Designing a minibinder against the thioesterase YigI

The target is the medium/long-chain acyl-CoA thioesterase YigI from Pseudomonadota: MNNKPDRLSLEEIQANFDKSPSISTLGLQALSLDYEAAEITVRMPLNPSLERVAGTKQFHGGPIASFVDTVGDYAIGMLLGGGVPTINIRIDYLKPAVGDALTAVARVRRTGRTVTVVDIDVMNEQDQLVAMGRGTYATLVG

The starting binder has 91 residues: MEAIIAFLRRALAAMAAQGLDEDDDDFWLASRALRFAEEHGPDDGKMFSYLILFLFQSPAWARELARFLEPYPDGDSENGAALFRLLRRYQ

A model of the two together, with the target as the first chain:
Amino acid sequence: MNNKPDRLSLEEIQANFDKSPSISTLGLQALSLDYEAAEITVRMPLNPSLERVAGTKQFHGGPIASFVDTVGDYAIGMLLGGGVPTINIRIDYLKPAVGDALTAVARVRRTGRTVTVVDIDVMNEQDQLVAMGRGTYATLVG
Amino acid sequence: MEAIIAFLRRALAAMAAQGLDEDDDDFWLASRALRFAEEHGPDDGKMFSYLILFLFQSPAWARELARFLEPYPDGDSENGAALFRLLRRYQ
Repeated sequence: MNNKPDRLSLEEIQANFDKSPSISTLGLQALSLDYEAAEITVRMPLNPSLERVAGTKQFHGGPIASFVDTVGDYAIGMLLGGGVPTINIRIDYLKPAVGDALTAVARVRRTGRTVTVVDIDVMNEQDQLVAMGRGTYATLVG
Repeated sequence: MEAIIAFLRRALAAMAAQGLDEDDDDFWLASRALRFAEEHGPDDGKMFSYLILFLFQSPAWARELARFLEPYPDGDSENGAALFRLLRRYQ
């Protein structure tokens, strides 16, 4: 019931990214966290498997959705000691995501007994917003 | 430590007087923080996580806690340091 660690460190989050079969395909790099702001920042470098069309350096929307979901989950999971189930996720793709990496910033907007809401912004290397999302997660009954 | 527990009891009592209970998210967060503090002590990491989330969503209570803790020395733990960083926003 409450056997999760107290909180997740940046190193523990990186280890979780690296060991997960699905998440590890994204090559995520945990950059920073701010427990007081309920905010986490993660980088997704481009690799060929993430391209929409080979050689274009444009990220496919599927990896971006996985990126948003994962980073959103860890925004609350870092405070609760582990991930929580996704209820739903909404993503608006605003601009072609072209470049050598994307950066996501996820911020918890509201936590309650049953539901946590997280906002996620995805920026390119020029700090332009290429996608934005909202994740709704189950806050576990305790 | 004891000051945090006293604060949480006071905050919950105030919210209960307004008619709130565990169906209210802020009440629930404060209640969980208090439960972990009482069961595991004031240095419990889960207590701090729920306290931080409560304060993040409740700026008025964050300001109250900042005033309440002014006479007390900072904690020396990772959790205590995080709490005082948060509270400096409200001083």

The target's site combines a hydrophobic patch (Ile76, Leu79, Leu80) with charged surroundings: Asp6 and Arg7 in a loop, Glu36 in a helix, and the stretch from Arg110 to Arg113. All structures and binding effects here are computed, not measured. Each variant makes substitutions in the best binder so far and is compared with it.

1. Should F36R+G45D be prioritized? Binder Phe36 has no steady contact, and Gly45's backbone hydrogen-bonds to target Asp6. Result: Not particularly; predicted binding is about unchanged, and the starting design stays. Arg36 forms a salt bridge with target Asp6, and Asp45 with target Arg7. Losses elsewhere, including binder Arg89's bridge to target Asp34, may offset them.

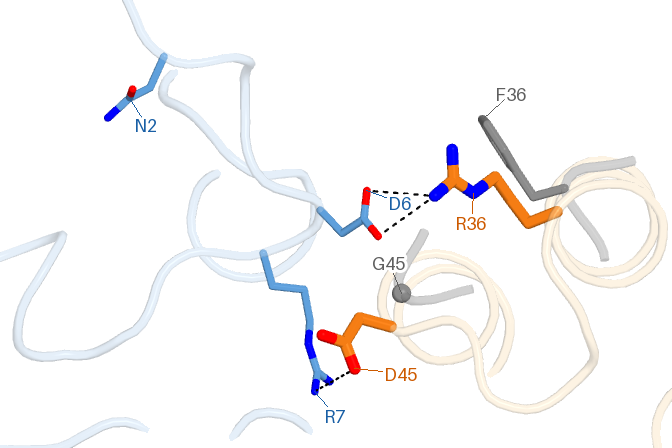
F36R+G45D beside target Asn2, Asp6 and Arg7, with old side chains gray, new ones orange and target residues blue. Each close-up shows one of several predicted models, with close polar atoms joined by dashes; a bond that most other predictions lack is treated as absent in the text.

2. What does R32Y+L86Y do to the interaction? Binder Arg32 grazes target Gly142, and Leu86 rests against target Glu36. Result: The predicted interaction loosens greatly, and the pair is dropped. No reliable binding geometry emerges, so neither tyrosine can be singled out.

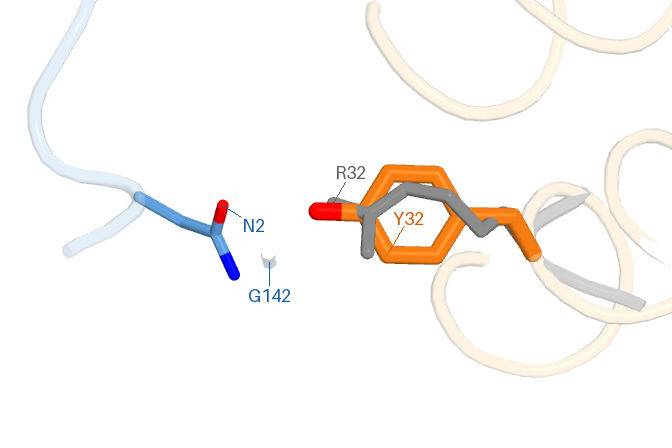
R32Y, overlaid on the earlier pose, near target Asn2 and Gly142.

3. Does D26S+R89K undermine the best design so far? Binder Asp26 forms a salt bridge with target Arg110, while Arg89 bridges to target Asp34 and touches Glu36. Result: Yes, predicted binding falls, and the pair is discarded. The binder's placement becomes uncertain. Serine cannot supply a countercharge for target Arg110, a plausible cost, though the lysine may contribute.

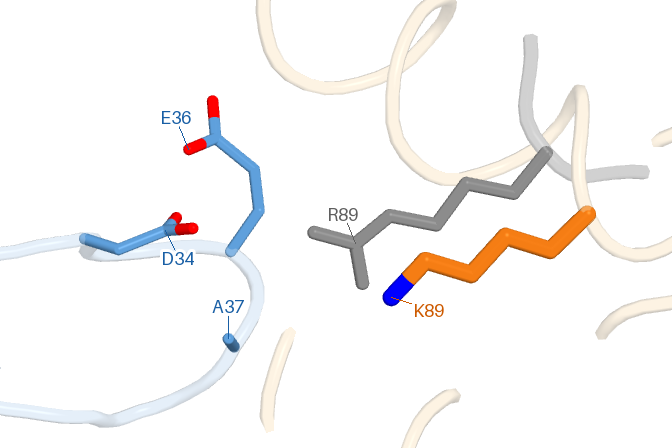
R89K near target Asp34, Glu36 and Ala37.

4. Does F56R+F84L reduce affinity? Binder Phe56 lies against target Ala37, and Phe84 has no steady contact. Result: No, predicted affinity increases, and both substitutions are kept. Arg56 still packs on target Ala37 and also hydrogen-bonds to its backbone, despite the like charge of target Arg107 nearby. That bond may explain the gain, but Leu84, though without steady contact, could help indirectly.

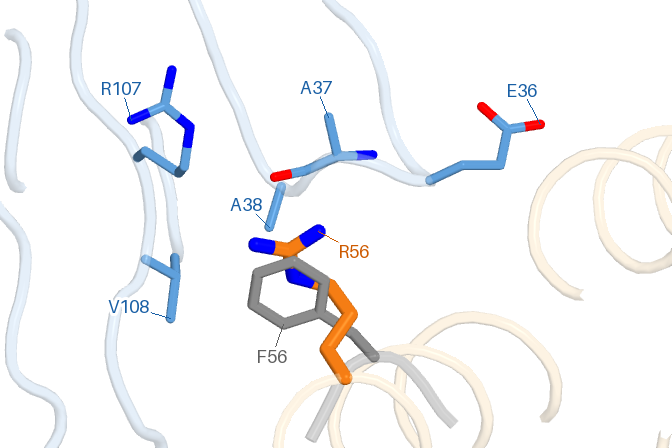
F56R beside target Glu36, Ala37, Ala38, Arg107 and Val108.

5. Is K46A+A82E worth prioritizing? Binder Lys46 packs on target Asp6 and hydrogen-bonds to target Leu80's backbone, while Ala82 brushes target Glu36. Result: No, predicted binding falls sharply, and the pair is dropped. The model finds no dependable pose. Alanine cannot make lysine's side-chain bond, and Glu82 may repel target Glu36.

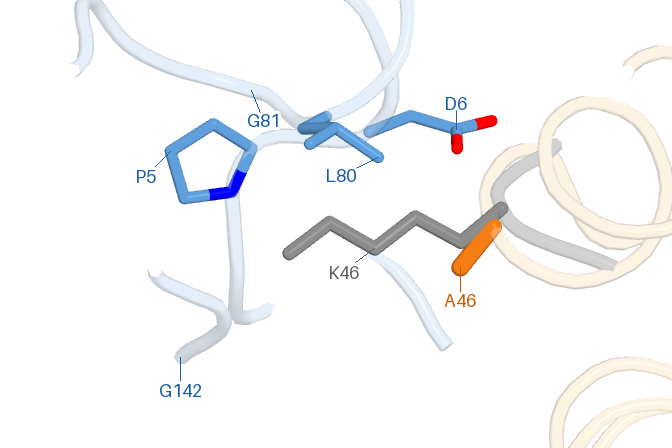
K46A, overlaid on the earlier pose, near target Pro5, Asp6, Leu80, Gly81 and Gly142.

6. What does F36R+G45D do now that the binder carries Arg56 and Leu84? Binder Phe36 still lacks steady contact, and Gly45's backbone bonds to target Asp6. Result: The predicted interaction tightens, and both are kept. The salt bridges to target Asp6 and Arg7 form again, though binder Lys46 loses its bond to target Leu80. The same bridges brought no gain in variant 1, so their value seems to depend on the rest of the binder.

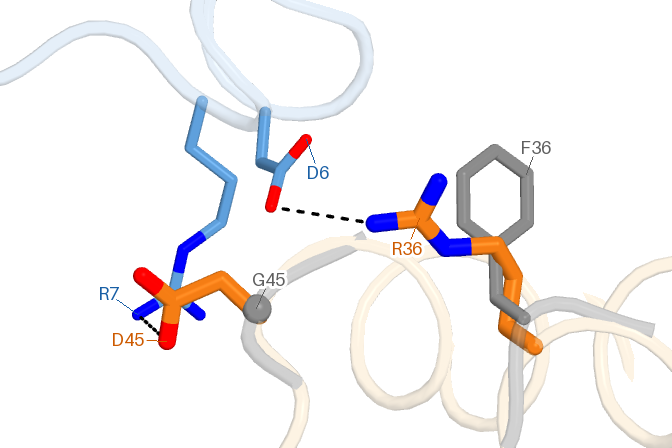
F36R+G45D beside target Asp6 and Arg7.

7. Does D44N+L86F undermine the best design so far? Binder Asp44 sits near the like-charged target Asp6, and Leu86 now only skims target Glu36. Result: No, it is predicted to build on it, and both carry forward. Neutral Asn44 hydrogen-bonds to target Asp6, and Phe86 packs on target Glu36, although binder Arg85 loses its salt bridge there. Less repulsion and fuller packing could both contribute.

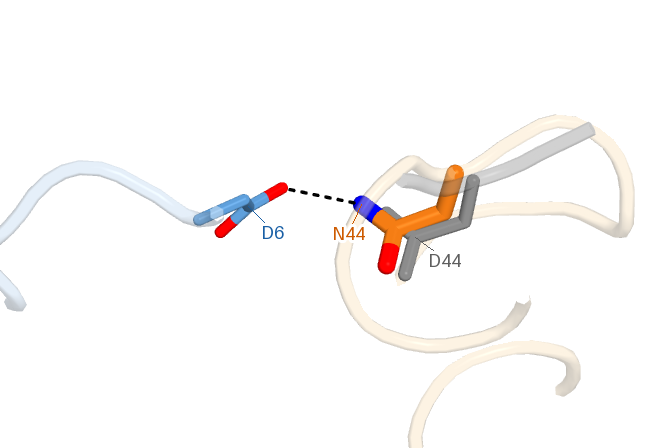
D44N beside target Asp6.

8. Does S49Q reduce affinity? Binder Ser49 hydrogen-bonds to target Arg7 and to the backbone of target Leu79, and also packs against that leucine. Result: Yes, predicted affinity drops steeply, so serine stays. Gln49 bonds to target Arg7 and packs on Arg7, Tyr35 and Leu79, but the backbone bond disappears, and binder Leu53 leaves target Ile76. Extra contact apparently cannot replace serine's precise fit.

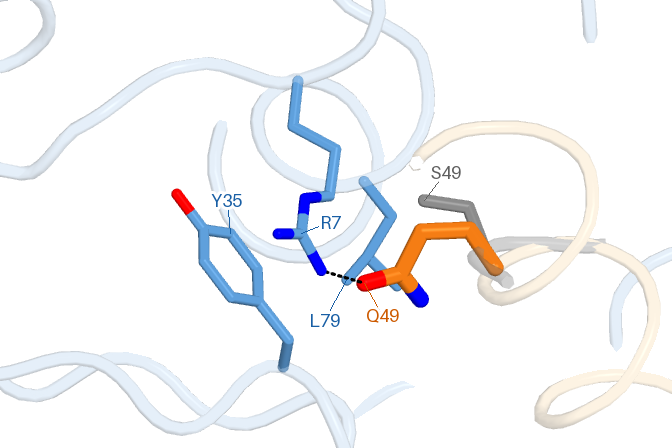
S49Q among target Arg7, Tyr35 and Leu79.

9. Should K46E+R56K be prioritized? Binder Lys46 touches target Asp6 and Leu80, bonds to the latter's backbone and lies near target Lys4. Binder Arg56 bonds to the backbone of target Glu36 and Ala37. Result: No, predicted binding is much weaker, and neither is kept. The pose is unreliable. Glu46 may repel target Asp6, and lysine may fail to reproduce arginine's spread of hydrogen bonds.

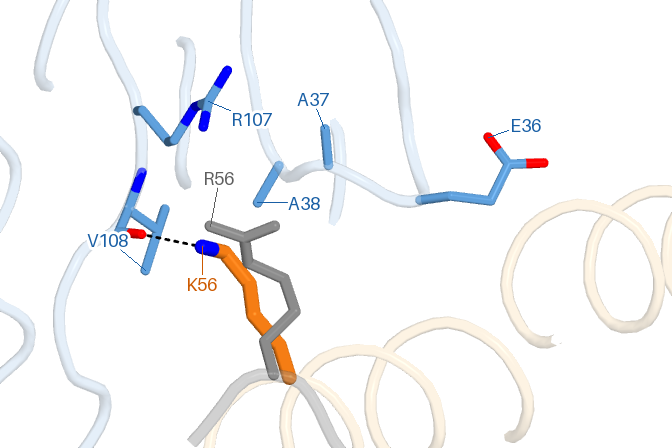
R56K near target Glu36, Ala37, Ala38, Arg107 and Val108.

10. What does A17E+D24N do to the interaction? Neither binder Ala17, in the first helix, nor Asp24, in a loop, steadily touches the target. Result: Nothing notable; the predicted interaction holds, and the pair is not adopted. Neither replacement makes steady contact, which probably explains the indifference.

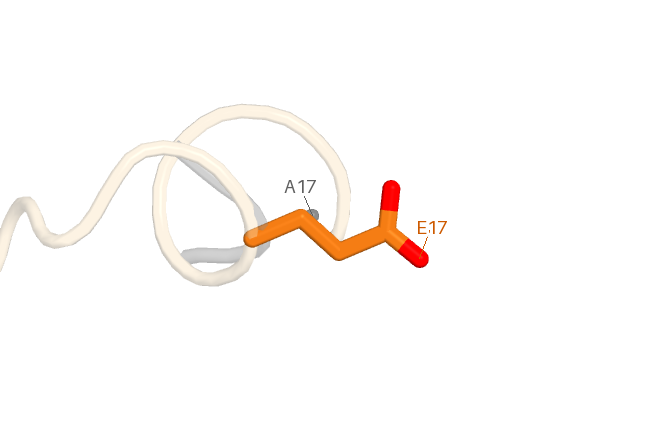
A17E, with no target residue close enough to draw.

11. Does F48Q+S49I undermine the best design so far? Binder Phe48 grazes target Arg7, and Ser49 bonds to it and to target Leu79's backbone. Result: Yes, predicted binding suffers badly, and the pair is discarded. Gln48 only brushes target Glu36. Ile49 packs on target Tyr35 and Leu79 without either hydrogen bond, while binder Tyr50 and Leu53 lose target Leu80 and Ile76, respectively. This again suggests a need for serine, though Gln48 may share responsibility.

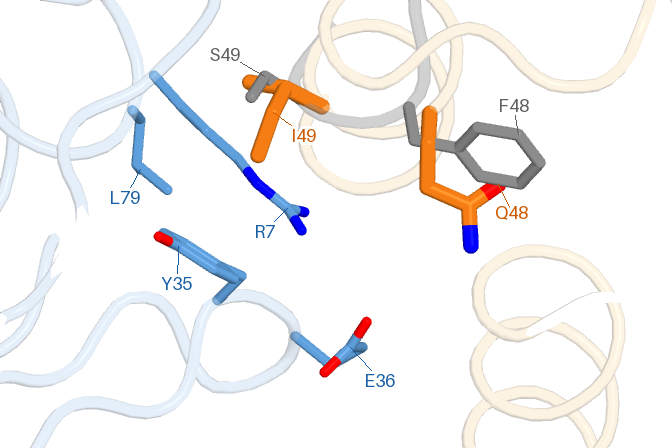
F48Q+S49I near target Arg7, Tyr35, Glu36 and Leu79.

12. Does N44D+A82Q reduce affinity? Binder Asn44 hydrogen-bonds to target Asp6, and Ala82 rests on target Glu36. Result: Yes, predicted affinity decreases, and neither is kept. Gln82 still packs on target Glu36, but Asp44 again puts a negative charge beside target Asp6. That repulsion fits variant 7, although position 44 is never changed alone.

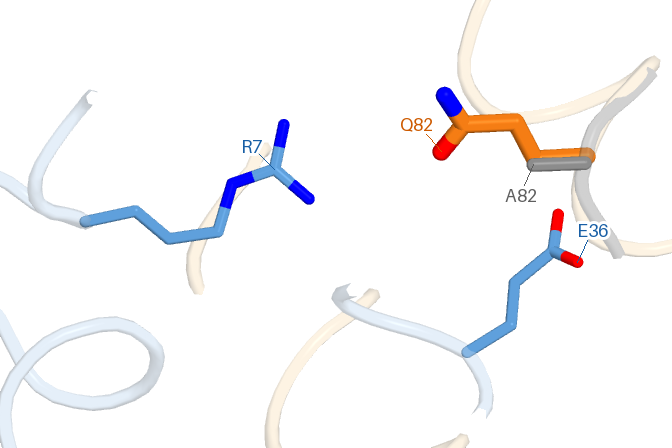
A82Q near target Arg7 and Glu36.

13. Does L29E+L53K deserve priority? Binder Leu29 packs on target Thr111, and Leu53 on target Ile76, Leu79 and Thr111. Result: No, predicted binding plunges, and both leucines stay. No trustworthy pose remains. Burying charges against largely nonpolar surface is costly, which is the likely reason.

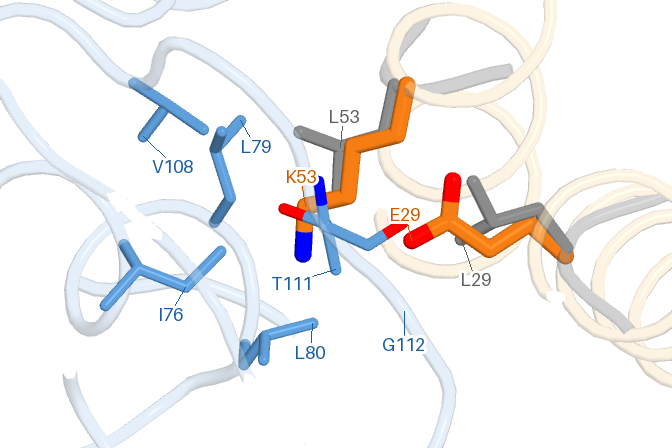
L29E+L53K, overlaid on the earlier pose, near target Ile76, Leu79, Leu80, Val108, Thr111 and Gly112.

14. What does L12V do to the interaction? Binder Leu12, in the first helix, has no steady target contact. Result: The predicted interaction is about the same, and leucine stays. Valine makes no steady contact either, and the binder seems to tolerate the smaller side chain.

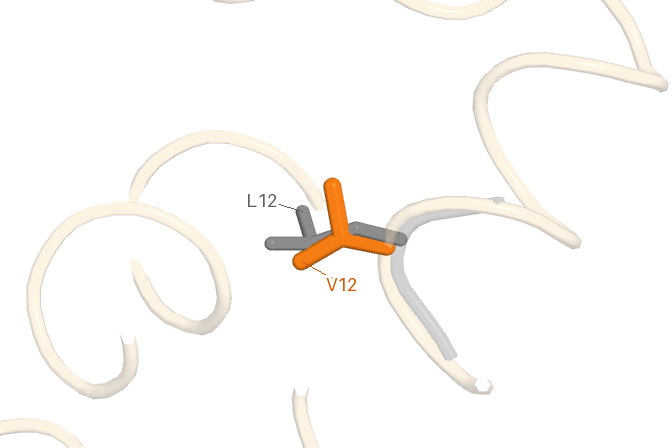
L12V, with no target residue close enough to draw.

15. Does S49A+Q57N undermine the best design so far? Binder Ser49 bonds to target Arg7 and Leu79, while Gln57 packs on target Arg110 and bonds to target Thr111's backbone. Result: Yes, the predicted loss is large, and the pair is dropped. Asn57 preserves glutamine's contacts, whereas Ala49 keeps packing but loses its hydrogen bonds. Every replacement tried for Ser49, larger or smaller, lacks the bond to target Leu79, which points to that bond rather than size alone.

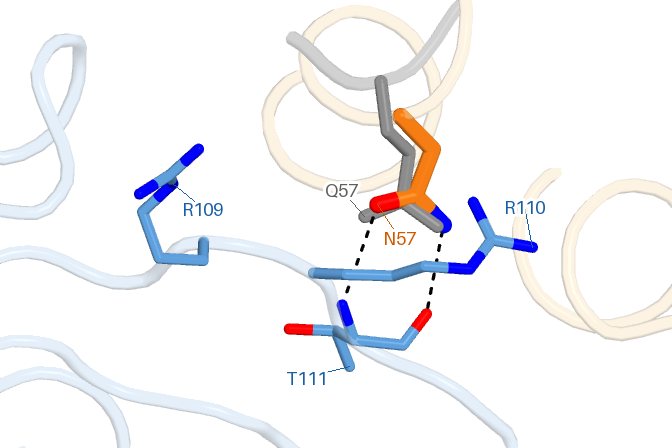
Q57N beside target Arg109, Arg110 and Thr111.

16. Does G80R reduce affinity? Binder Gly80, in the fifth helix, has no steady target contact. Result: No, predicted affinity increases, and the substitution is kept. Arg80 has no steady contact either, so the interface does not explain the gain. Arginine favors helices more than glycine does and might steady the binder.

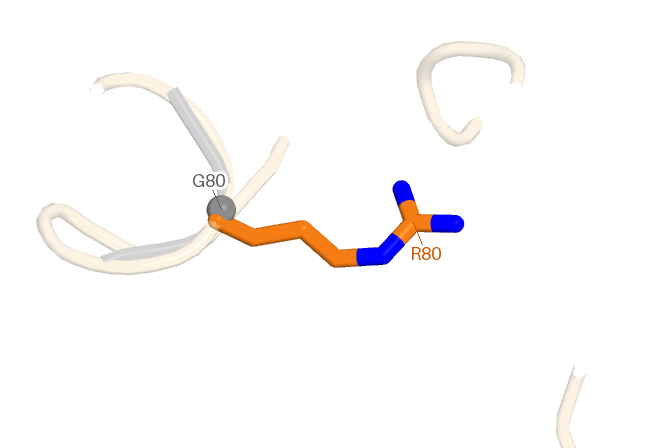
G80R, with no target residue close enough to draw.

17. Should D25G+A82F be prioritized? Binder Asp25 packs on target Gly112 and bonds to target Arg113's backbone, while Ala82 touches target Glu36. Result: No, predicted binding falls heavily, and neither is kept. Gly25 only skims the target, and Phe82 packs on target Glu36. Binder Asp45 loses its bridge to target Arg7, and Arg56 its bond to target Glu36. The missing aspartate, the added bulk or both may unsettle the fit.

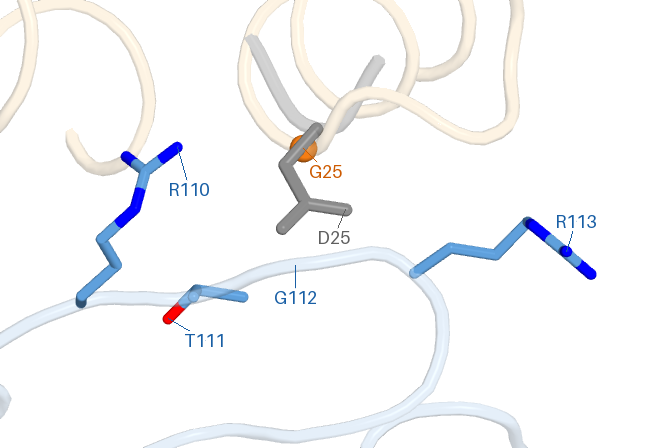
D25G near target Arg110, Thr111, Gly112 and Arg113.

The best design overall is variant 16, which carries F36R+D44N+G45D+F56R+G80R+F84L+L86F and is predicted to bind far better than the start, with a confidently modelled interface: MEAIIAFLRRALAAMAAQGLDEDDDDFWLASRALRRAEEHGPDNDKMFSYLILFLRQSPAWARELARFLEPYPDGDSENRAALLRFLRRYQ

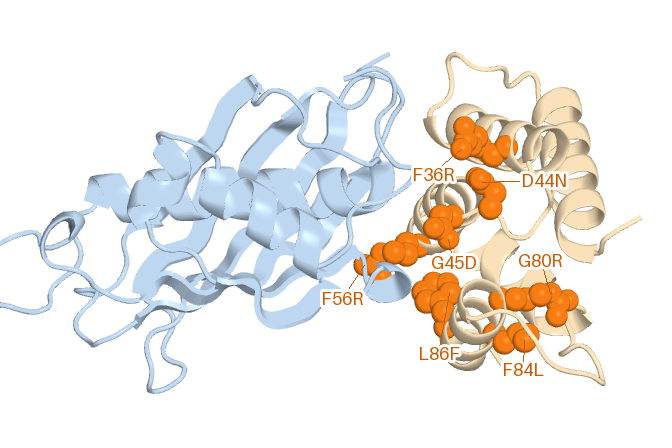
The final complex, with the target pale blue, the binder pale orange and side chains that differ from the start as orange spheres.

What does this target want from a binder? The predictions favor nonpolar packing on target Ile76, Leu79, Leu80 and Thr111, supplied by binder Leu29, Tyr50 and Leu53. The clearest single preference is binder Ser49, whose small side chain bonds to target Leu79's backbone. Binder Lys46, Arg56 and Gln57 add further hydrogen bonds to the target's backbone.

Around that center, the predictions favor complementary charge: binder Arg36 and neutral Asn44 at target Asp6, binder Asp45 at target Arg7, and binder Asp23, Asp25 and Asp26 along target Arg110 to Arg113, where binder Trp28 also packs. Against target Glu36 they favor binder Phe86 and a small Ala82. Away from the interface, they prefer binder Arg80 to glycine.

They discourage replacing binder Ser49, charging positions 29 and 53, placing acids at 44 or 46, removing those at 25 or 26, and enlarging position 82. Most of these lessons come from paired substitutions, so the share of each residue remains an inference.